Fitting a minibinder to a DUF3848 domain-containing protein

A surface that mixes greasy side chains, charges and exposed backbone asks several things of a binder at once: it must cover the nonpolar patches, accommodate the charges and supply hydrogen bonds wherever it displaces water from a polar group. The helices and loops of this site, on a DUF3848 domain-containing protein from Bacillota, posed that problem. None of these binders was made or assayed, and all structures and binding effects are computed predictions.

Target sequence: MAVDYNDLLYEKAQKEYDDLIAELKELPSEQVIERAYEKVIKENILCILEDSQRDQKEAKALYLEKYPLDRAYQDWLKSDVSETAMLRDSIDDTAKDVVKERREKQRESR

Starting binder: SREDEEEERFEFLRKLSEDVFQVAKEVAKIKNDEERKRKLKAGARAVAKAFGLTLSEETLDRMYAVVEEGVARGRVSNEDLRKVLKEVVEAV

The two are predicted to dock like this:
Amino acid sequence: MAVDYNDLLYEKAQKEYDDLIAELKELPSEQVIERAYEKVIKENILCILEDSQRDQKEAKALYLEKYPLDRAYQDWLKSDVSETAMLRDSIDDTAKDVVKERREKQRESR
Amino acid sequence: SREDEEEERFEFLRKLSEDVFQVAKEVAKIKNDEERKRKLKAGARAVAKAFGLTLSEETLDRMYAVVEEGVARGRVSNEDLRKVLKEVVEAV
């Protein structure tokens, strides 16, 4: 049976999100409010990953990241307001960047 | 319940952040410094009023400072918008 890295990526990101929610439940309400933007954006990223059928090389590259949900979130934070129209476009760019980074690391280790 | 109160708070923050982001996105496109500052402060007051909030002039100045730093760097990022939202939330 063929492995679908989109399913593996979603499952890993879902666990990462569940860990965030568990952390927030242990925090005082004031600290939860400070984390609200992170929660909302990561929830939206997770929905996009669930609905996406990404190229297997890109899905695998993201899956191999230690924290794929947080990586996509951090790249979103760095993106330009005027150029990034949608969160989906930002995630597409992250996937391409991670593929490139992993190829560069392979060349360096040869 | 505590869980219901937290979810209501997240929903409040989601709606607030959508409106703040829309104002900040529109303002970031304005090239004239004085117009940009005026529009940001007016938009932030309008959003806050819709949510039953009043923002101090100090808070509005801090919000504008975040946007101005982004403009000086040559771009306003989504992290800059998160910082603007944080100023509004802390004023609550």
């Amino acid at each position: 049976m063929a492995v679908d890295y989109n399913d593996l990526l979603y499952e890993k990101a879902q666990k990462e999100y569940d860990d965030l929610i568990a952390e927030l439940k242990e925090l005082p309400s004031e600290q939860v409010i400070e984390r609200a933007y992170e929660k909302v954006i990561k929830e939206n990223i997770l929905c996009i990953l669930e609905d996406s059928q990404r190229d297997q090389k890109e899905a695998k590259a993201l899956y191999l990241e230690k924290y794929p949900l947080d990586r996509a979130y951090q790249d979103w934070l760095k993106s330009d307001v005027s150029e990034t129209a949608m969160l989906r476009d930002s995630i597409d760019d992250t996937a391409k960047d991670v593929v490139k980074e992993r190829r560069e690391k392979q060349r360096e280790s040869r | 319940s505590r869980e219901d109160e937290e979810e209501e708070r997240f929903e409040f923050l989601r709606k607030l952040s959508e409106d703040v982001f829309q104002v900040a996105k529109e303002v970031a496109k304005i090239k004239n410094d004085e117009e940009r500052k005026r529009k940001l402060k007016a938009g932030a007051r309008a959003v806050a009023k819709a949510f039953g909030l009043t923002l101090s002039e100090e808070t509005l100045d801090r919000m504008y400072a975040v946007v101005e730093e982004g403009v000086a760097r040559g771009r306003v990022s989504n992290e800059d918008l998160r910082k603007v939202l944080k100023e509004v939330v802390e004023a609550v």

In the starting model, the binder's first helix laid F10, L13 and F21 along target V32, A36, Y37 and K39. A binder loop and the beginning of the fourth helix hydrogen-bonded to the target's backbone between W76 and V81. Each trial was compared with the parent sequence, meaning the best design up to that point. Residues below belong to the binder unless assigned to the target.

Trial 1 changed the fourth helix: N to V at position 78, E to M at 79, R to W at 82 and L to V at 85. Predicted binding was weaker. N78 had hydrogen-bonded to target W76 and S79, E79 had touched target L77, and R82 and L85 had rested on target Y37. Valine's side chain cannot form hydrogen bonds, which was one possible cost, but the variant could not be placed reliably on the target.

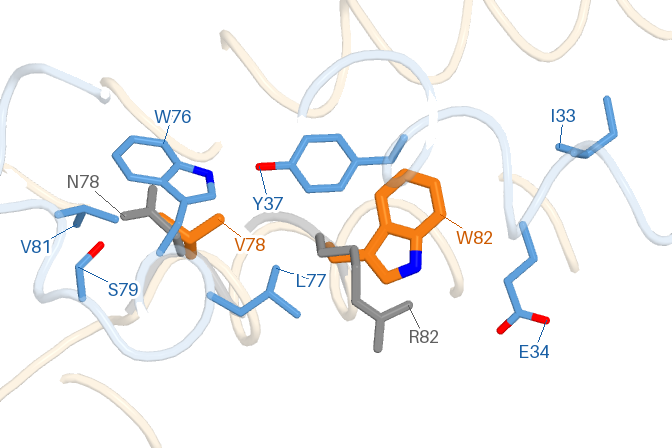
N to V at position 78 and R to W at 82 near target Y37, W76 and S79, with old side chains gray, new ones orange and target residues blue. The close-ups each come from a single predicted structure, whose polar contacts are dashed; a bond that most other predictions lack is treated as absent in the text.

Trial 2 paired V to I at position 76 with N to R at 78, and predicted binding became much weaker. In the parent sequence, loop residue V76 had bonded backbone to backbone with target V81. The new arrangement was uncertain, though a long arginine may have fitted poorly where asparagine had nestled against the target's backbone.

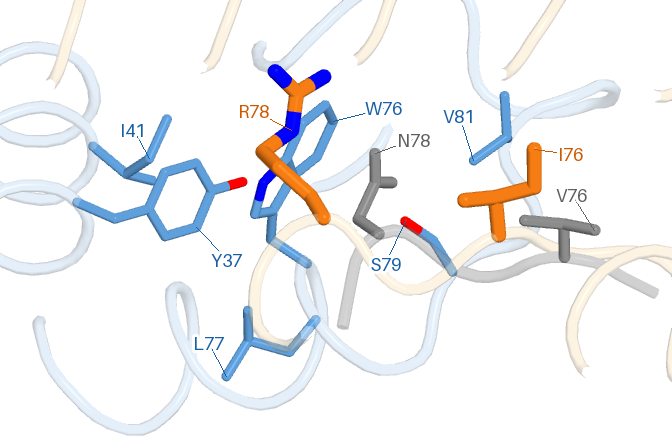
V to I at position 76 and N to R at 78, overlaid on the earlier pose beside target W76, S79 and V81.

Trial 3 introduced F to R at position 21 and R to K at 75. Predicted binding was much stronger, and this became the parent sequence. F21 had leaned on target Y37, whereas R21 lay against target W76 and hydrogen-bonded to the backbone of target T84 and A85. Arginine suits such a spot, with a stalk that can cover a ring and a tip that donates hydrogen bonds. K75 kept the old contacts with target K78 and D80, so position 21 seemed the likelier contributor. Elsewhere, F10 reached target V40, L13 reached target Y37, and K86 formed a salt bridge with target E34.

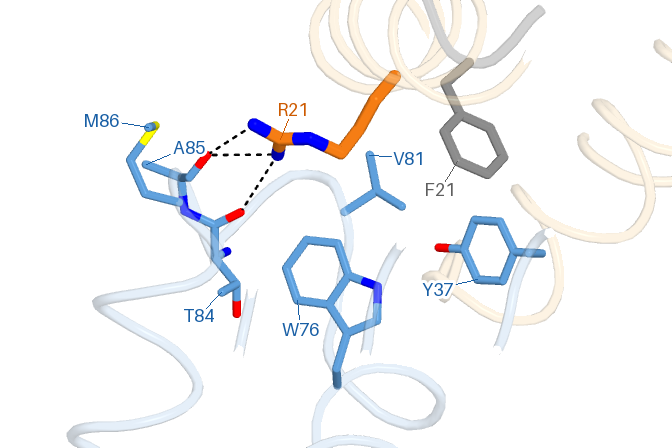
F to R at position 21, with target Y37, W76, T84 and A85.

Trial 4 combined E to I at position 6, R to F at 21, K to R at 37 and K to R at 75. The result was much weaker predicted binding. I6 still touched target V32, R75 behaved like lysine, and position 37 made no lasting contact. F21, however, lost the arginine's hydrogen bonds and found no stable partner, making it the leading suspect.

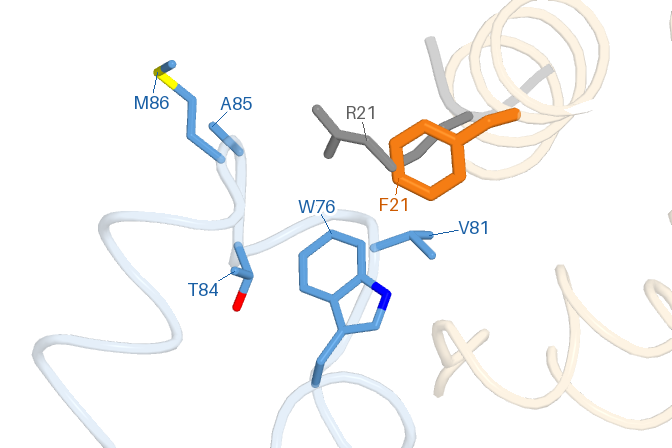
R to F at position 21, with target W76, T84 and A85.

In trial 5, R to F at position 2, S to F at 17, V to Y at 76 and R to I at 82 made predicted binding much weaker. F2 traded a hydrogen bond to the backbone of target L27 for packing around target I21 and L24, while F17 and I82 both met target Y37 and W76. Yet L13 left target A36, and R14 lost its salt bridge to target E43. The added bulk may have unseated the first helix.

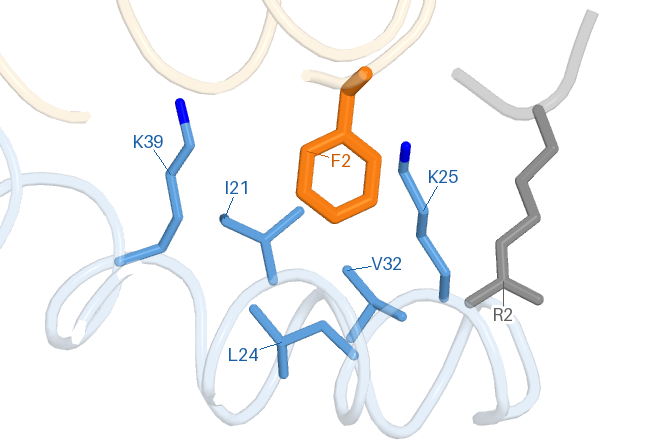
R to F at position 2 near target I21, L24 and K25, with the old binder overlaid on the new pose.

Trial 6 tried L to W at position 13 and N to S at 78. Predicted binding was far weaker, and no dependable model of the complex emerged. Tryptophan may have been too large for leucine's place against target A36 and Y37, and serine too short to reproduce asparagine's bonds.

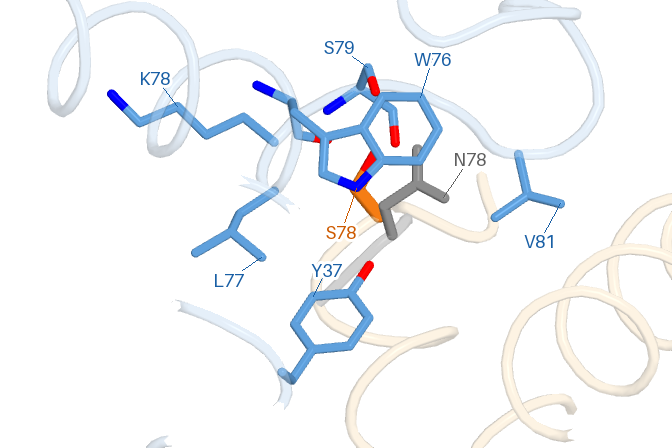
N to S at position 78, overlaid on the earlier pose near target W76, L77 and S79.

Trial 7 made M to L at position 63 and E to R at 79, giving much weaker predicted binding. M63, in the third helix, had no regular target partner, while E79 had met target L77 through both packing and a backbone bond. With the new geometry unresolved, the charge reversal could not be separated from an effect on the binder's fold.

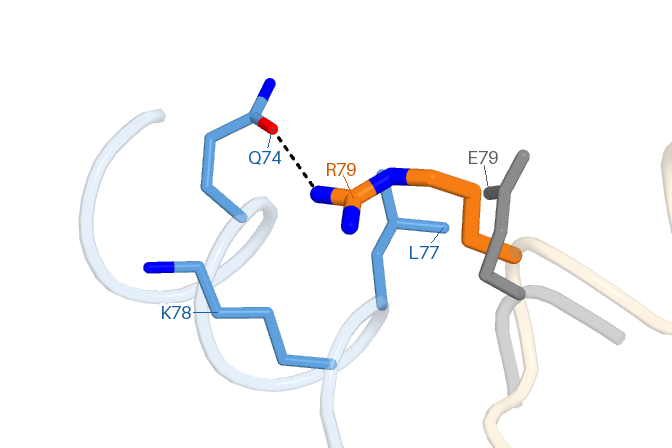
E to R at position 79, with target Q74, L77 and K78.

With K to G at position 25 and V to E at 76, trial 8 was predicted to bind much more weakly. Both original side chains had touched target V81. The variant's placement was unclear, but removing one side chain and charging the other plausibly spoiled the cover over that nonpolar residue.

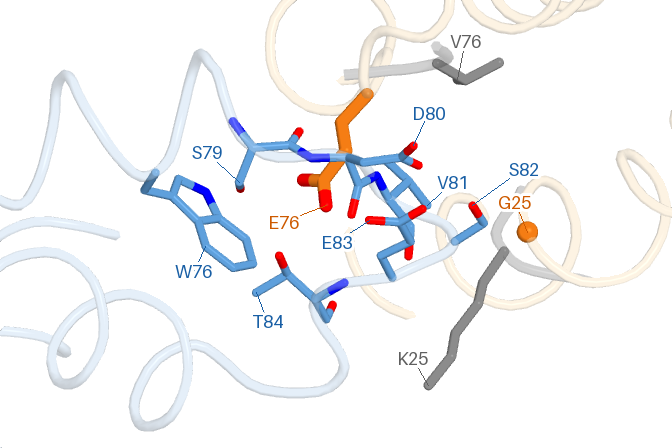
K to G at position 25 and V to E at 76, overlaid on the earlier pose around target D80 and V81.

Trial 9 brought R to N at position 14, K to P at 75, S to D at 77 and R to V at 82. Predicted binding was far weaker, with no trustworthy pose to inspect. Asparagine could not preserve R14's salt bridge to target E43, proline may have distorted the loop, and aspartate may have repelled target D80.

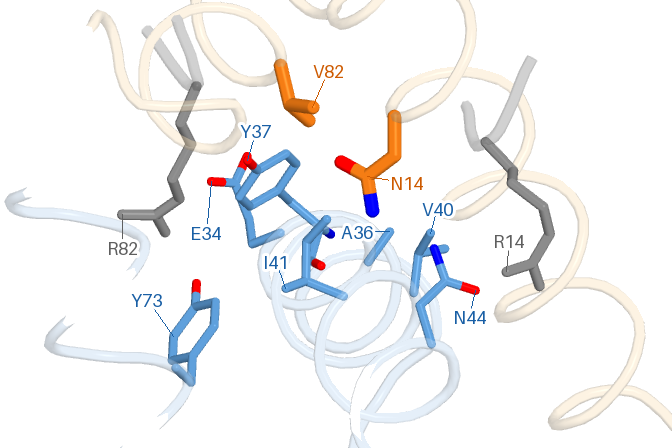
R to N at position 14 and R to V at 82, overlaid on the earlier pose near target Y37 and V40.

Trial 10 altered the loop, with K to N at position 75 and V to Y at 76. Much weaker predicted binding followed. Y76 retained valine's contacts with target V81, but N75 lost the hydrogen bond to the backbone of target K78 and only grazed target D80, suggesting that it lacked the reach. The bridge from K86 to target E34 also disappeared.

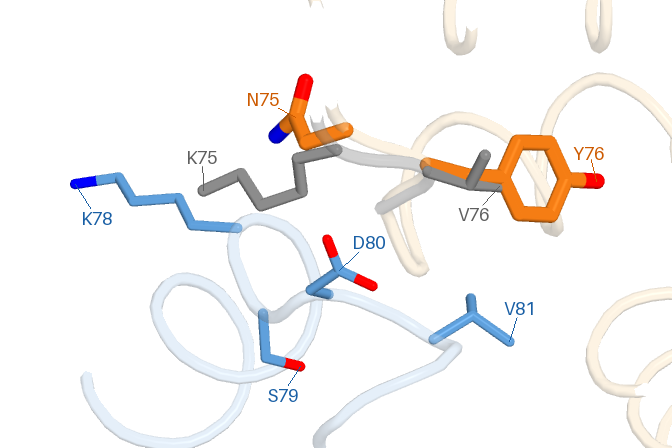
K to N at position 75 and V to Y at 76, with target K78, D80 and V81.

Trial 11 combined R to F at position 21, M to Q at 63, K to R at 75 and E to D at 90. Predicted binding was again much weaker. F21 returned to target Y37, giving up target W76, T84 and A85, while contacts at the other substituted positions were unchanged. As in trial 4, F10 lost target V40 and L13 lost target Y37, hinting that R21 helped seat the whole helix.

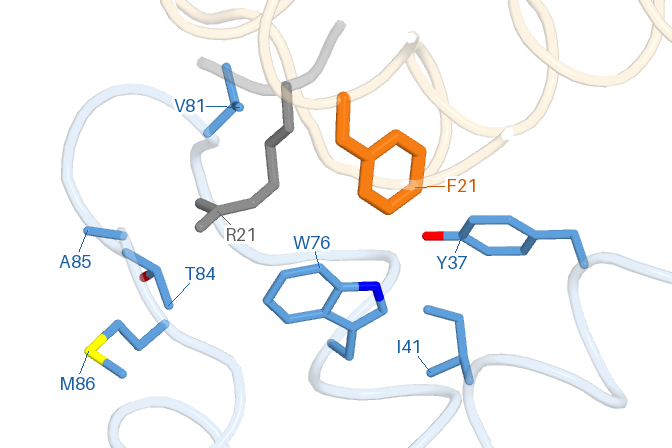
R to F at position 21, with target Y37, W76, T84 and A85.

Trial 12 made R to I at position 9 and V to L at 89. Predicted binding was stronger, and both substitutions entered the parent sequence. I9 lay on target I33 as arginine had, and L89 brushed the same residue, where valine had made no lasting contact. More nonpolar surroundings probably suited that isoleucine, although neither substitution was tried alone.

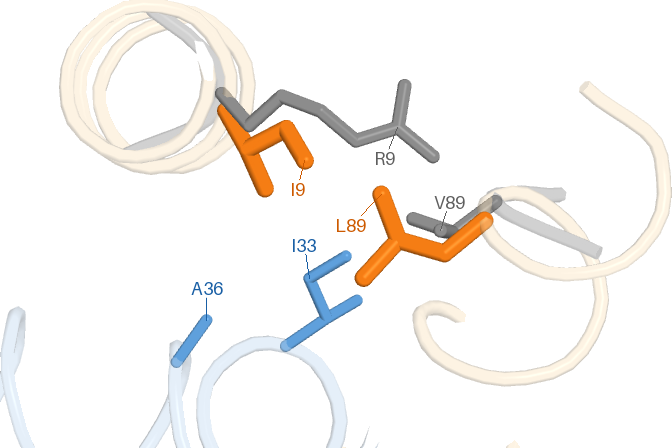
R to I at position 9 and V to L at 89, with target I33 and A36.

In trial 13, S to F at position 77 and R to Y at 82 left predicted binding much weaker. S77 had skimmed the target from L77 to V81, and R82 had rested on target Y37. The rings may have crowded these surfaces, but the model was too uncertain to show it.

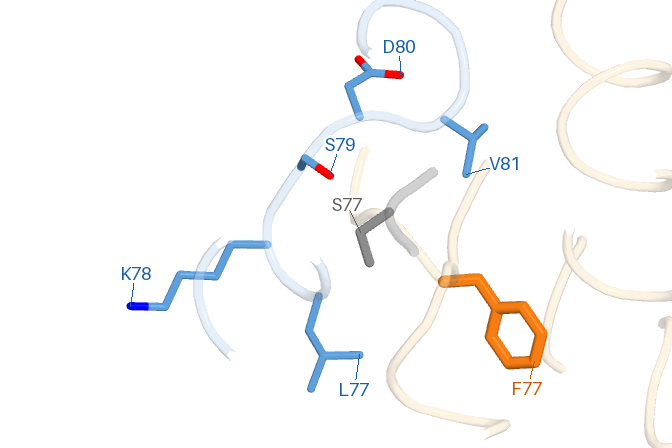
S to F at position 77, overlaid on the earlier pose beside target K78, S79 and D80.

Trial 14 introduced K to E at position 37, S to T at 77, K to A at 86 and E to K at 90. This gave stronger predicted binding and a new parent sequence. Threonine, a methyl group larger than serine, settled against target K78 and S79. A86 gave up the salt bridge to target E34, and positions 37 and 90 had no consistent contacts before or after. The closer fit at 77 was a plausible cause, though the redistributed charges may also have mattered.

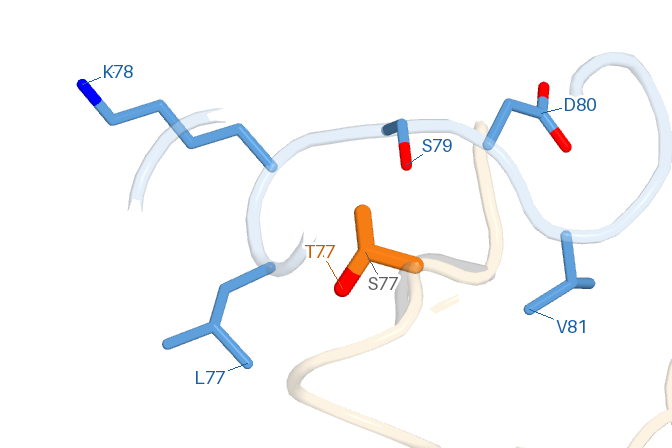
S to T at position 77, with target K78, S79 and D80.

Trial 15 tried R to S at position 2 and L to S at 13, and predicted binding was weaker. S2 lost arginine's hydrogen bonds to target L27 and S29. S13 made only glancing contact with target A36, Y37 and V40, probably covering this nonpolar patch less well than leucine.

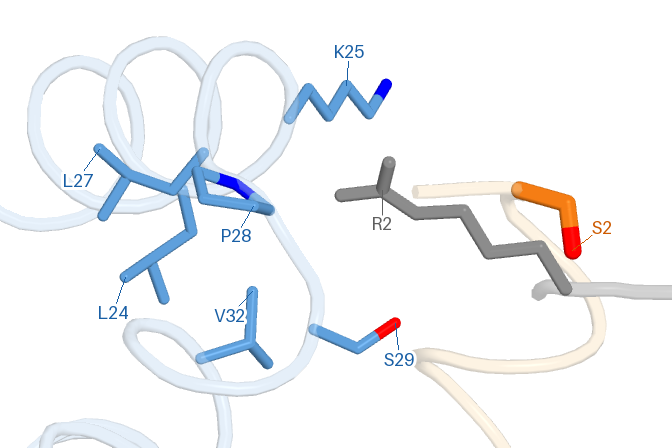
R to S at position 2, with target L27, P28 and S29.

Trial 16 paired E to S at position 7 with L to V at 13. Predicted binding was essentially unchanged, so the parent sequence stayed. S7 lost only a faint contact with target K39. V13 touched target A36 and V40 instead of A36 and Y37, suggesting that a smaller aliphatic residue could serve here.

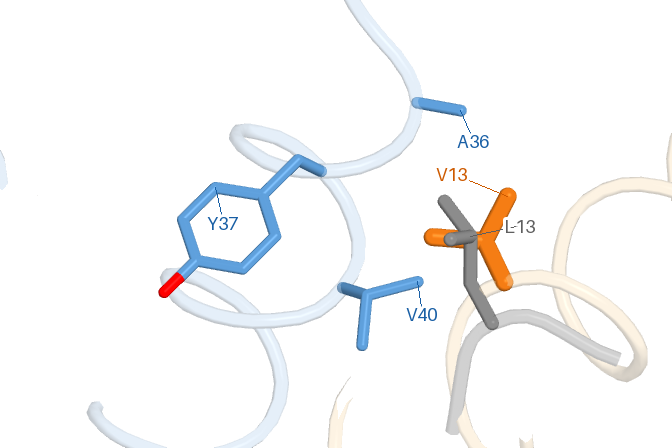
L to V at position 13, with target A36, Y37 and V40.

Trial 17 made D to P at position 19 and K to R at 75. Predicted binding stayed about the same, and neither substitution was kept. Position 19 had no persistent target contact, and the contacts did not explain why a helix tolerated proline. R75 matched lysine's interactions with target K78 and D80, supporting the inference that position 21 drove trials 3, 4 and 11.

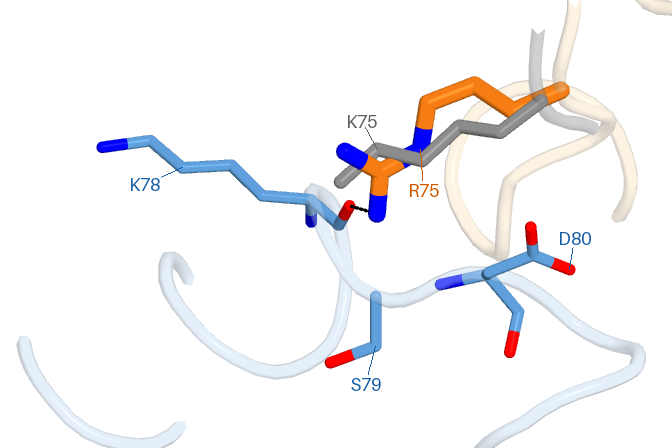
K to R at position 75, with target K78, S79 and D80.

The best design came from trial 14 and carried the substitutions of trials 3, 12 and 14. Its interface was modelled with confidence, and its predicted binding was much stronger than that of the starting binder.

Final binder: SREDEEEEIFEFLRKLSEDVRQVAKEVAKIKNDEERERKLKAGARAVAKAFGLTLSEETLDRMYAVVEEGVARGKVTNEDLRKVLAEVLKAV

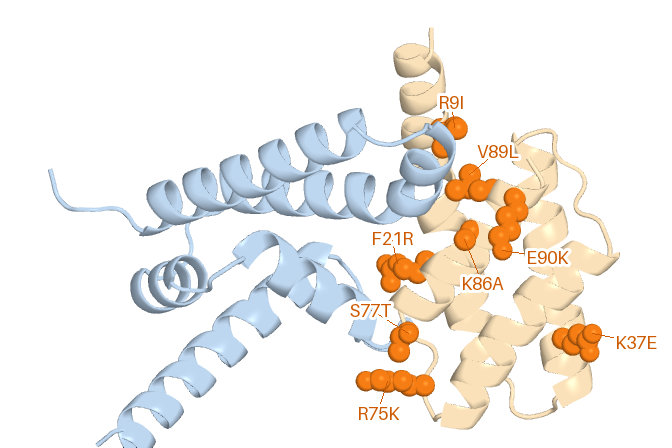
The final complex, with the target pale blue, the binder pale orange and side chains that differ from the start as orange spheres.

Along the first helix, the predictions favored nonpolar side chains over the target's V32 to V40 stretch: isoleucine at 9, the never-varied phenylalanine at 10, and leucine or valine at 13. Arginines supplied the polar contacts, with R2 at target L27 and S29, R14 at target E43 and, best supported, R21 across target W76 to the backbone of target T84 and A85.

In the loop and fourth helix, they favored lysine or arginine at 75, compact valine and threonine at 76 and 77, and retention of N78 and E79 along the target's backbone, with R82 and L85 on target Y37. Designs with aromatic residues at 13, 21, 76, 77 or 82, or any replacement tried for N78, had weaker predicted binding, although each carried other substitutions too. The models thus preferred modest nonpolar packing and well-placed hydrogen bonds to the target's backbone over added bulk.